Researcher: The target is the chemotaxis protein CheX from a Planctomycetota bacterium, and the binder is a 69-residue miniprotein.

Target: MIPHPFFEKFMASETFDVNMLNPFIKCTKDVFEKMARIQVQREGLKLKSDYLMDGRYSGIIGLAGAGSGSAIISLPDSLARTTVANMLYMEPEELSDDDIEDGVGELINMVAGAAKSSFSDTPFSFDISLPMVLKGVPGKYEVAHKAGVPCFEIKFSCFELGETFILEISIKSNN

Starting binder: MEELSFEEAARRLREAVAANGPAPFSFTLRRRDGRRVKVSLDEFLEELRKYDIYIRIHADDGTVNFEYV

The predicted pose of the binder on its target:
């Protein structure tokens, strides 16, 4: 007999349940659609085993409270530029690097902020940090969490643009 | 992972950033008043530290790895 997910949550498991990713997936789709008018779909989901980041821009939100961890959006240069241009109603060529960095921070802030309400009645409830944004050299940096806390990598595709990006979620219960 | 003091880890990471050439990395924080501010690597690491988030930067002449406490 496979345990009911509700029962496992009540047995005070401190391990992250993959079903907790669903609010983040939904919120990511909603934010891209509503703010940038870009349709995105989840293409893949796996436990992160390689922390090397391929995105030019990584937006990072810390999670703290009964649950703790992080939410990270990592975007290639072209997708970040197009997405932020759409959010600001500007042409991609008009954006400065500062505009893109700020927009990436707003993206992850909106995703994590919107997902927060789905956790408020659970042992993983959290508050979000202010955005932390890294512009880096693709393939030359890693972003990792404290050892022993699993991190899930969620790949999204934007079919209309032929682009993909990564959302990384790590949450543990502090109980 | 090697345990380093925060200051030792920051120094090694700063060296790795420099080894990637001019202006390859940029770090930005949002302040409580809503301002977006470009910050030093050290200040960025201090903010990440609050959430047990770590970065590693790979230099052309070697990989710099650290975790700090």
């Amino acid at each position: 007999m496979i345990p009911h997910p509700f029962f496992e949550k009540f047995m005070a498991s401190e391990t992250f349940d993959v079903n907790m990713l669903n609010p983040f997936i939904k919120c990511t789709k909603d934010v891209f659609e509503k703010m940038a008018r870009i349709q995105v779909q989840r293409e893949g989901l796996k436990l992160k085993s390689d922390y090397l980041m391929d995105g030019r821009y990584s937006g990072i939100i810390g999670l703290a409270g009964a649950g703790s961890g992080s939410a990270i959006i990592s975007l290639p240069d072209s997708l970040a530029r197009t997405t932020v241009a759409n959010m600001l109603y500007m042409e991609p060529e008009e954006l400065s690097d500062d505009d893109i960095e700020d927009g990436v921070g707003e993206l992850i802030n909106m995703v994590a902020g919107a997902a927060k309400s789905s956790f408020s009645d659970t042992p993983f409830s959290f508050d979000i940090s202010l955005p932390m944004v890294l512009k880096g050299v693709p393939g030359k940096y890693e972003v990792a969490h404290k050892a022993g806390v699993p991190c899930f990598e969620i790949k999204f595709s934007c079919f209309e643009l032929g682009e993909t990006f990564i959302l990384e979620i790590s949450i543990k219960s502090n109980n | 992972m090697e345990e380093l003091s925060f200051e030792e880890a920051a120094r090694r990471l700063r060296e790795a950033v420099a080894a990637n050439g001019p202006a390859p990395f940029s770090f930005t924080l949002r302040r409580r008043d809503g301002r977006r501010v470009k910050v030093s690597l050290d200040e960025f690491l201090e903010e990440l530290r609050k959430y047990d988030i770590y970065i590693r930067i790979h230099a052309d002449d070697g990989t710099v790895n650290f975790e700090y406490v």

What is the site like?

Modeller: Target strands present hydrophobic Met132, Leu134 and Tyr141, beside a helix carrying acidic Asp98, Glu101, Asp102 and Glu106. The binder's second and fourth strands pair with the target backbone around Val133 and Glu142. All structures and binding effects here are predictions and may be mistaken. Substituted residues are the binder's; their contact partners are the target's.

Researcher: Taking the start as the template, what about tryptophan in place of Phe44 and leucine in place of both Glu47 and Tyr51?

Modeller: Predicted binding is greatly reduced. All three original residues lie on the second helix and touch Met132. Reshaping that face may spoil the fit, but no reliable pose emerges to show how.

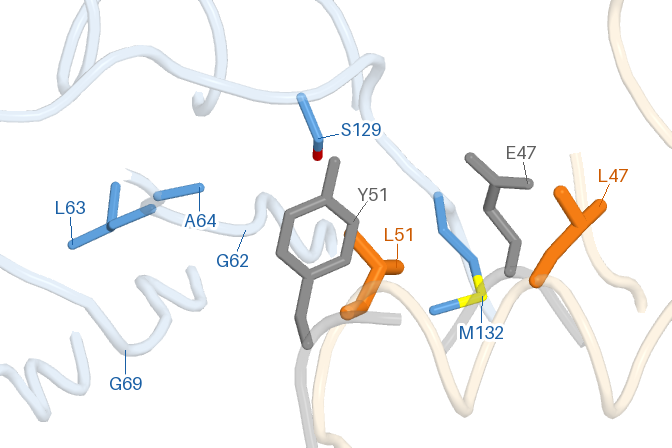
Leucine in place of Tyr51 and Glu47 near target Gly62, Ala64 and Met132, with old side chains gray, new ones orange and target residues blue. Each close-up shows one of several predicted models, with close polar atoms joined by dashes; the text goes by what most predictions agree on, which may be fewer bonds.

Researcher: Aspartate in place of Ser26, glutamine in place of His58 and tryptophan in place of Glu67?

Modeller: That comes out behind in the prediction. On the second strand, Ser26 hydrogen-bonds to Glu101, whereas aspartate brings a like charge close, probably unfavorably. Gln58 keeps only its backbone bond to Lys140, while Trp67 reaches Glu142.

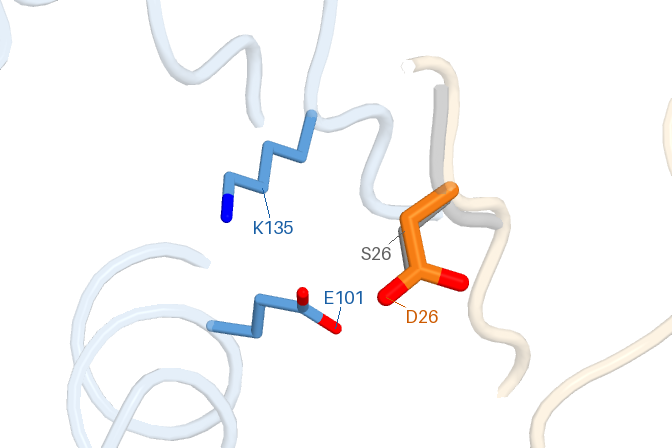
Aspartate in place of Ser26, with target Glu101 and Lys135.

Researcher: Tyrosine in place of both Phe6 and Phe25, with serine in place of Thr28?

Modeller: Predicted binding is essentially unchanged. Position 6 stays off the interface. In its loop, Tyr25 loses Leu134, and Ser28 drops the hydrogen bond to Glu101 but keeps its backbone pairing. These losses seem tolerable.

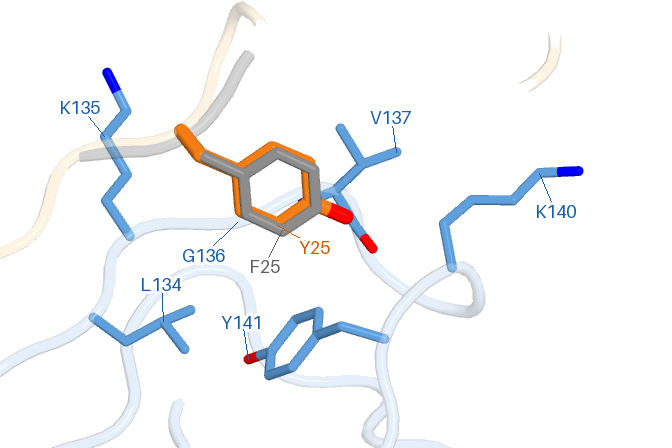
Tyrosine in place of Phe25, with target Leu134, Val137 and Tyr141.

Researcher: Isoleucine in place of Thr28, glutamine in place of Arg56 and threonine in place of Ile57?

Modeller: These are expected to hurt badly, and the binder's placement becomes uncertain. Both pairing strands change: isoleucine lacks the hydroxyl that bonds to Glu101, and glutamine lacks the charge for a salt bridge with Glu142. The culprit is unclear.

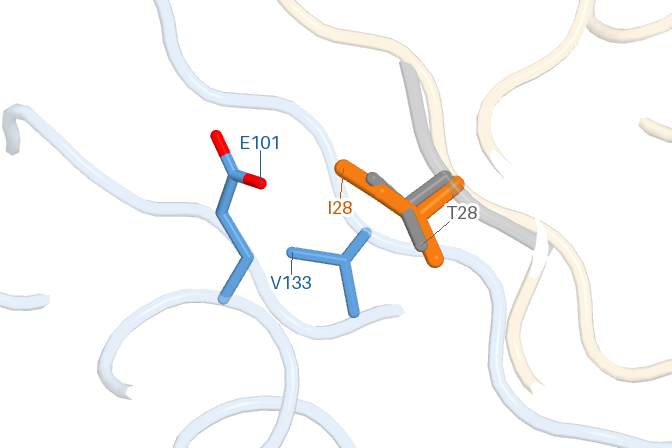
Isoleucine in place of Thr28, with target Glu101 and Val133.

Researcher: Tyrosine in place of Phe27, lysine in place of Arg30 and methionine in place of Ile57?

Modeller: The calculation disfavors them. Arg30, on the second strand, bridges Asp102 and Glu106; lysine, with its more compact charged group, holds only Glu106. Tyr27 and Met57 behave like their predecessors, but binder Phe25 loses Leu134 and Ile55 loses Val143, which may also matter.

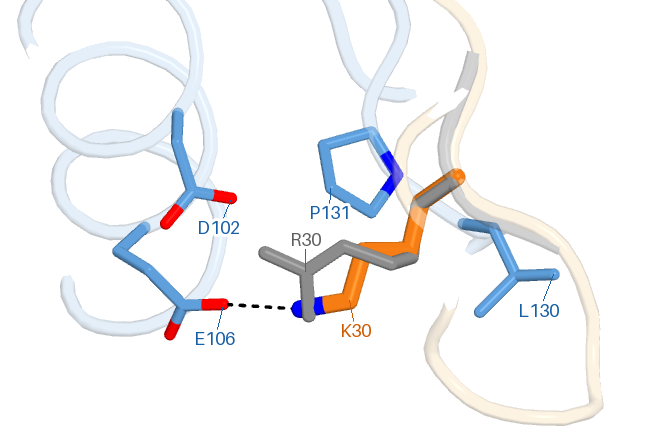
Lysine in place of Arg30, with target Asp102, Glu106 and Pro131.

Researcher: Tryptophan in place of Phe25, isoleucine in place of Leu29 and tyrosine in place of Phe44?

Modeller: This design is expected to reduce affinity. Trp25 trades Leu134 for Lys140, Ile29 still meets Met132, and Tyr44 adds hydrogen bonds to the backbone of Met132 and Leu134. Burying a hydroxyl can be costly, but the contacts offer no clear explanation.

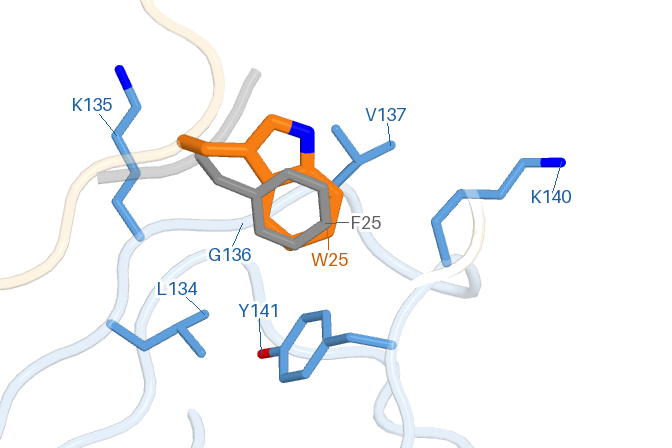
Tryptophan in place of Phe25, with target Leu134, Lys140 and Tyr141.

Researcher: Leucine in place of both Asn20 and Ile55, with aspartate in place of Val69?

Modeller: Predicted binding is improved, and this becomes the template. On the first helix, Leu20 rests against Lys140, which asparagine only grazed. On the fourth strand, Leu55 shifts from Leu134 and Val143 to Tyr141. Asp69 makes no lasting contact. Either leucine could supply better nonpolar packing.

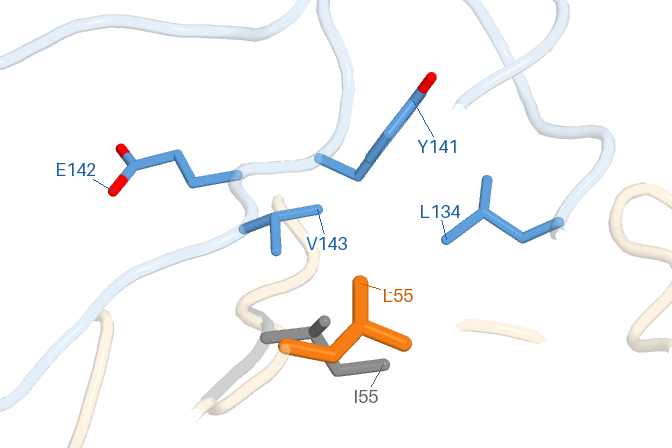
Leucine in place of Ile55, with target Leu134, Tyr141 and Val143.

Researcher: Histidine in place of Arg31, phenylalanine in place of Leu48 and tyrosine in place of Arg56?

Modeller: The calculation puts this behind the template. Tyr56 keeps the backbone pairing with Glu142 but loses the salt bridge and the contact with Ala144, a plausible cost. Helical Phe48 additionally reaches Val143, and position 31 remains peripheral.

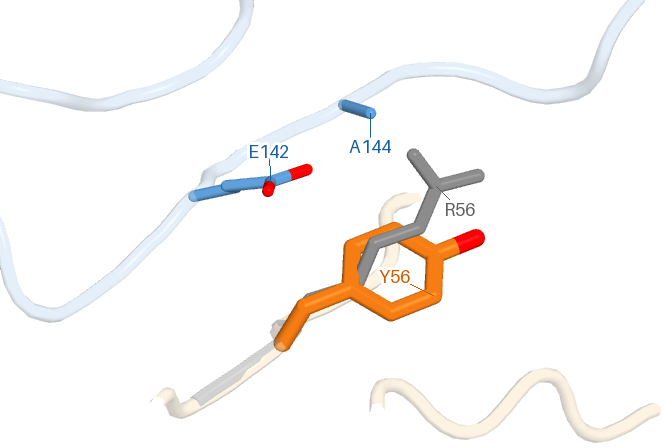
Tyrosine in place of Arg56, with target Glu142 and Ala144.

Researcher: Leucine in place of Arg30, isoleucine in place of Phe44 and arginine in place of His58?

Modeller: They are expected to hurt. Leu30 cannot form the salt bridge with Asp102, and smaller Ile44 retains Met132 but loses Val133 and Leu134. New salt bridges from Arg58 to Asp50 and Glu142 apparently do not compensate.

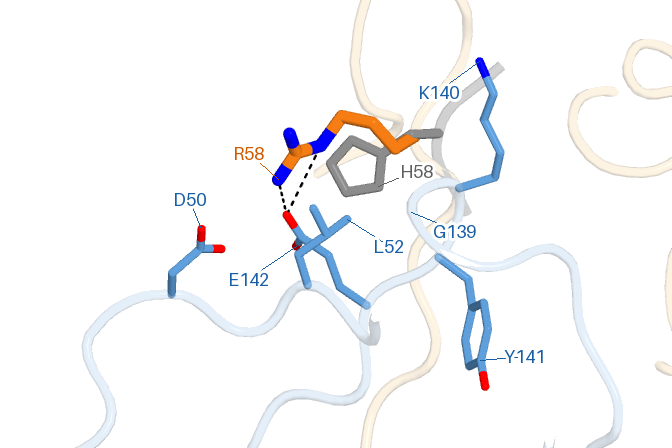
Arginine in place of His58, with target Asp50, Leu52 and Glu142.

Researcher: Asparagine in place of Arg31, isoleucine in place of Leu55 and phenylalanine in place of Ile57?

Modeller: This falls far behind in the prediction. Phe57 now leans on Tyr141, which Ile55 only brushes; Asn31 stays marginal. Binder Arg30 loses its backbone bond to Pro131, and Tyr54 loses His145. The starting binder accommodates Ile55, so the bulky ring may be disturbing the fit, though that is untested alone.

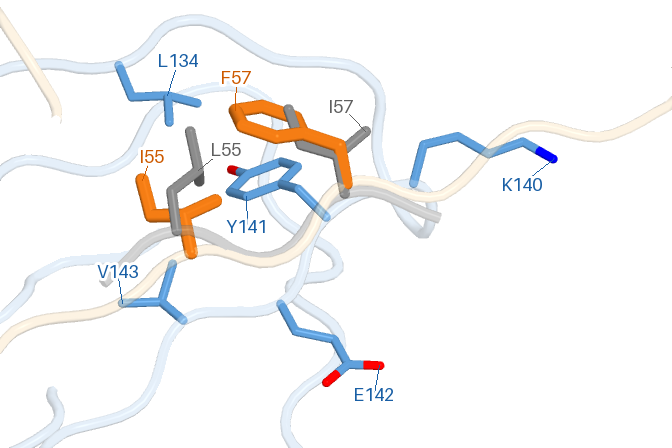
Isoleucine in place of Leu55 and phenylalanine in place of Ile57, with target Leu134 and Tyr141.

Researcher: Alanine in place of Arg36, aspartate in place of Lys38 and leucine in place of His58?

Modeller: The prediction shows no real change. On the third strand, Ala36 loses Asp98, and Asp38 turns salt bridges with Asp98 and Glu101 into like-charge encounters. In its loop, Leu58 loses Glu142 but keeps Leu52 and Lys140. Perhaps water screens these charges.

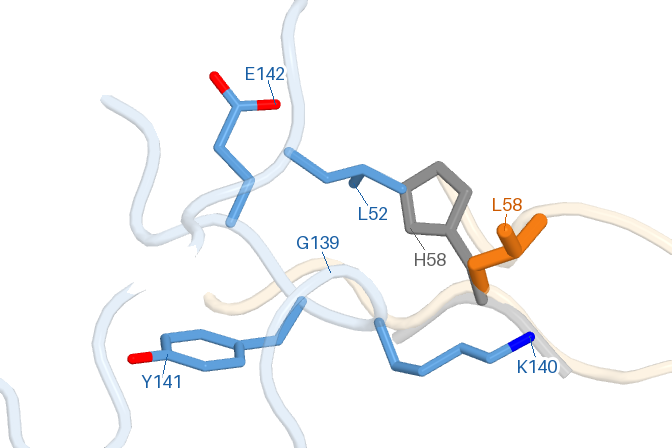
Leucine in place of His58, with target Leu52, Lys140 and Glu142.

Researcher: Glutamate in place of Pro24, tryptophan in place of Phe25 and threonine in place of Arg31?

Modeller: These are expected to enhance affinity, and all enter the template. Where proline hardly engaged, Glu24 forms a salt bridge with the target's Arg56 and touches Val137. Trp25 this time retains Leu134 alongside Gly136, Val137 and Tyr141. Thr31 stays peripheral, and binder Arg30 loses its backbone bond. The remodelled loop probably drives the gain, though neither substitution there is isolated.

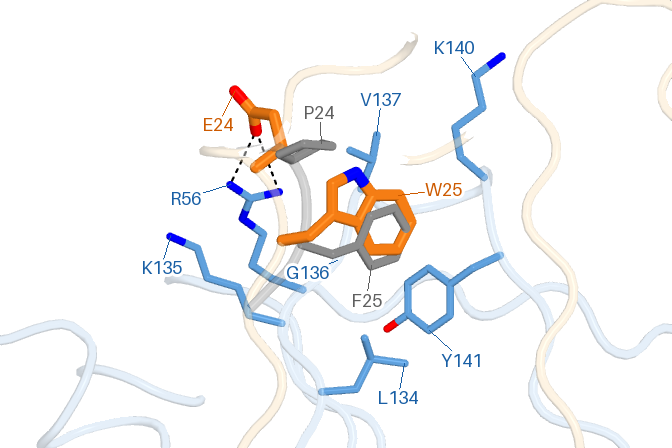
Tryptophan in place of Phe25 and glutamate in place of Pro24, with target Arg56, Leu134 and Val137.

Researcher: Methionine in place of both Phe27 and Asn65, with phenylalanine in place of Leu55?

Modeller: Predicted binding is reduced. Met27 keeps Leu134, and Met65 is away from the target. Phe55 moves from Tyr141 to Leu134, which binder Trp25 loses, suggesting that the larger side chain crowds this patch.

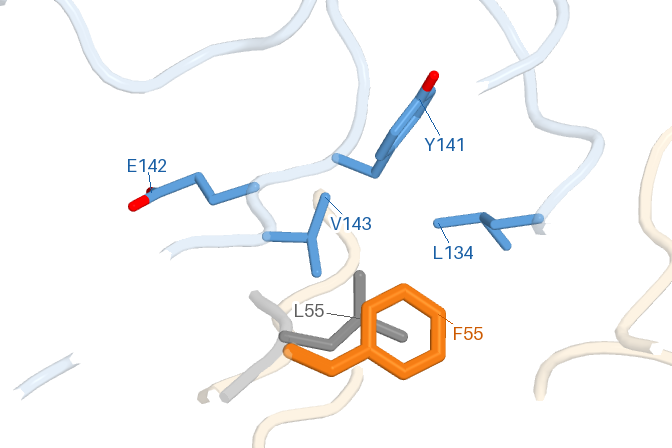
Phenylalanine in place of Leu55, with target Leu134 and Tyr141.

Researcher: Valine in place of Arg32, aspartate in place of Lys38 and lysine in place of His58?

Modeller: This comes out level in the prediction. Val32 is peripheral, and Asp38 again sacrifices its predecessor's salt bridges. Lys58 loses Glu142 but keeps Leu52 and the backbone bond to Lys140. New contacts elsewhere, including binder Phe44 with Ile60, may offset the losses.

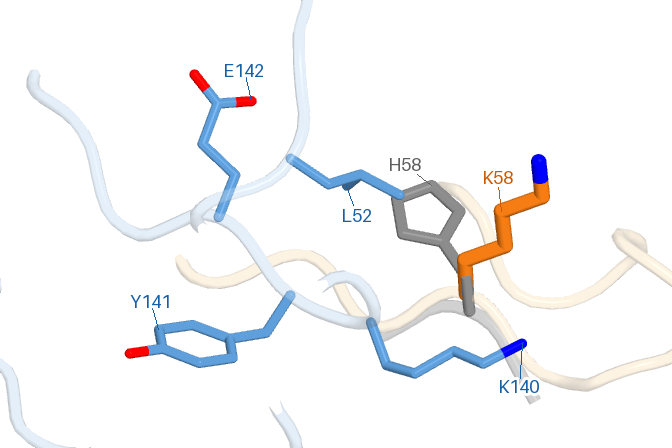
Lysine in place of His58, with target Leu52, Lys140 and Glu142.

Researcher: Tyrosine in place of both Arg30 and Glu67, with asparagine in place of Tyr51?

Modeller: The calculation neither favors nor disfavors this. Tyr30 exchanges salt bridges for hydrogen bonds to the backbone of Asp102 and Glu106, and restores pairing with Pro131, so charge seems dispensable there. Asn51 gives up Ala64 and Ser129 but gains Met132. Tyr67 has no stable partner.

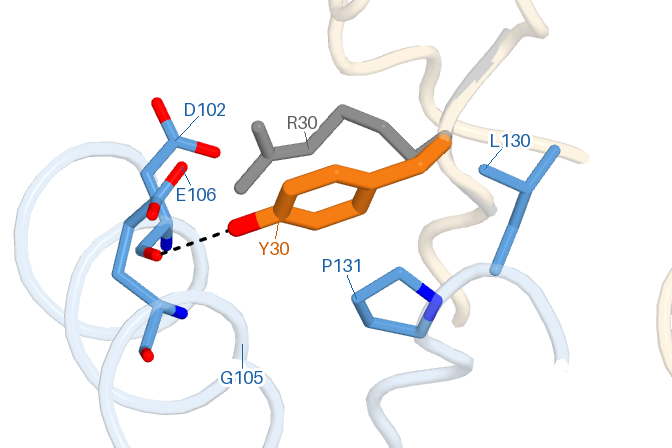
Tyrosine in place of Arg30, with target Asp102, Glu106 and Pro131.

Researcher: Which design is best overall?

Modeller: The template carrying Leu20, Glu24, Trp25, Thr31, Leu55 and Asp69. Its predicted binding is greatly improved over the start, with a confidently modelled interface.

Final binder: MEELSFEEAARRLREAVAALGPAEWSFTLRTRDGRRVKVSLDEFLEELRKYDIYLRIHADDGTVNFEYD

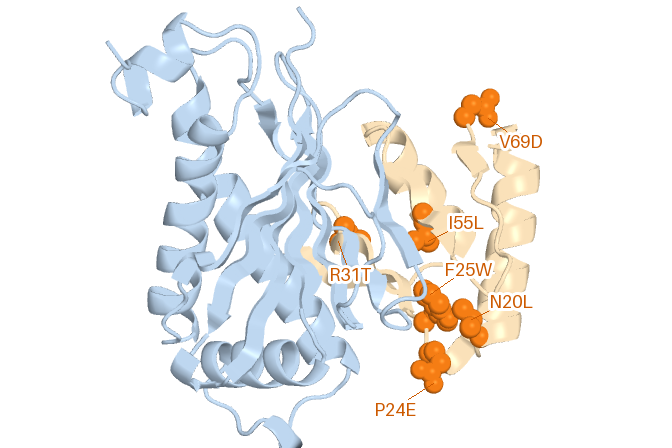
The final complex, with the target pale blue, the binder pale orange and side chains differing from the start as orange spheres.

Researcher: What does this target want from a binder?

Modeller: The predictions favor backbone pairing through binder positions 26, 28, 54, 56 and 58, with hydrophobic cover between the strands: Trp25, Phe27 and Phe44 over target Leu134, Leu29 and Leu48 over Met132, and Leu55 against Tyr141.

Around that core, they favor binder Glu24 facing target Arg56, binder Arg56 facing Glu142, small hydroxyl side chains at 26 and 28, and arginine or tyrosine at 30 toward the acidic helix. Positions 38 and 58 tolerate some variation.

Avoid an acid at 26, a ring at 55, and replacing the binder's Phe44, Arg56 or Ile57, all of which appear only in disfavored designs. Because substitutions come in groups, each individual preference remains an inference.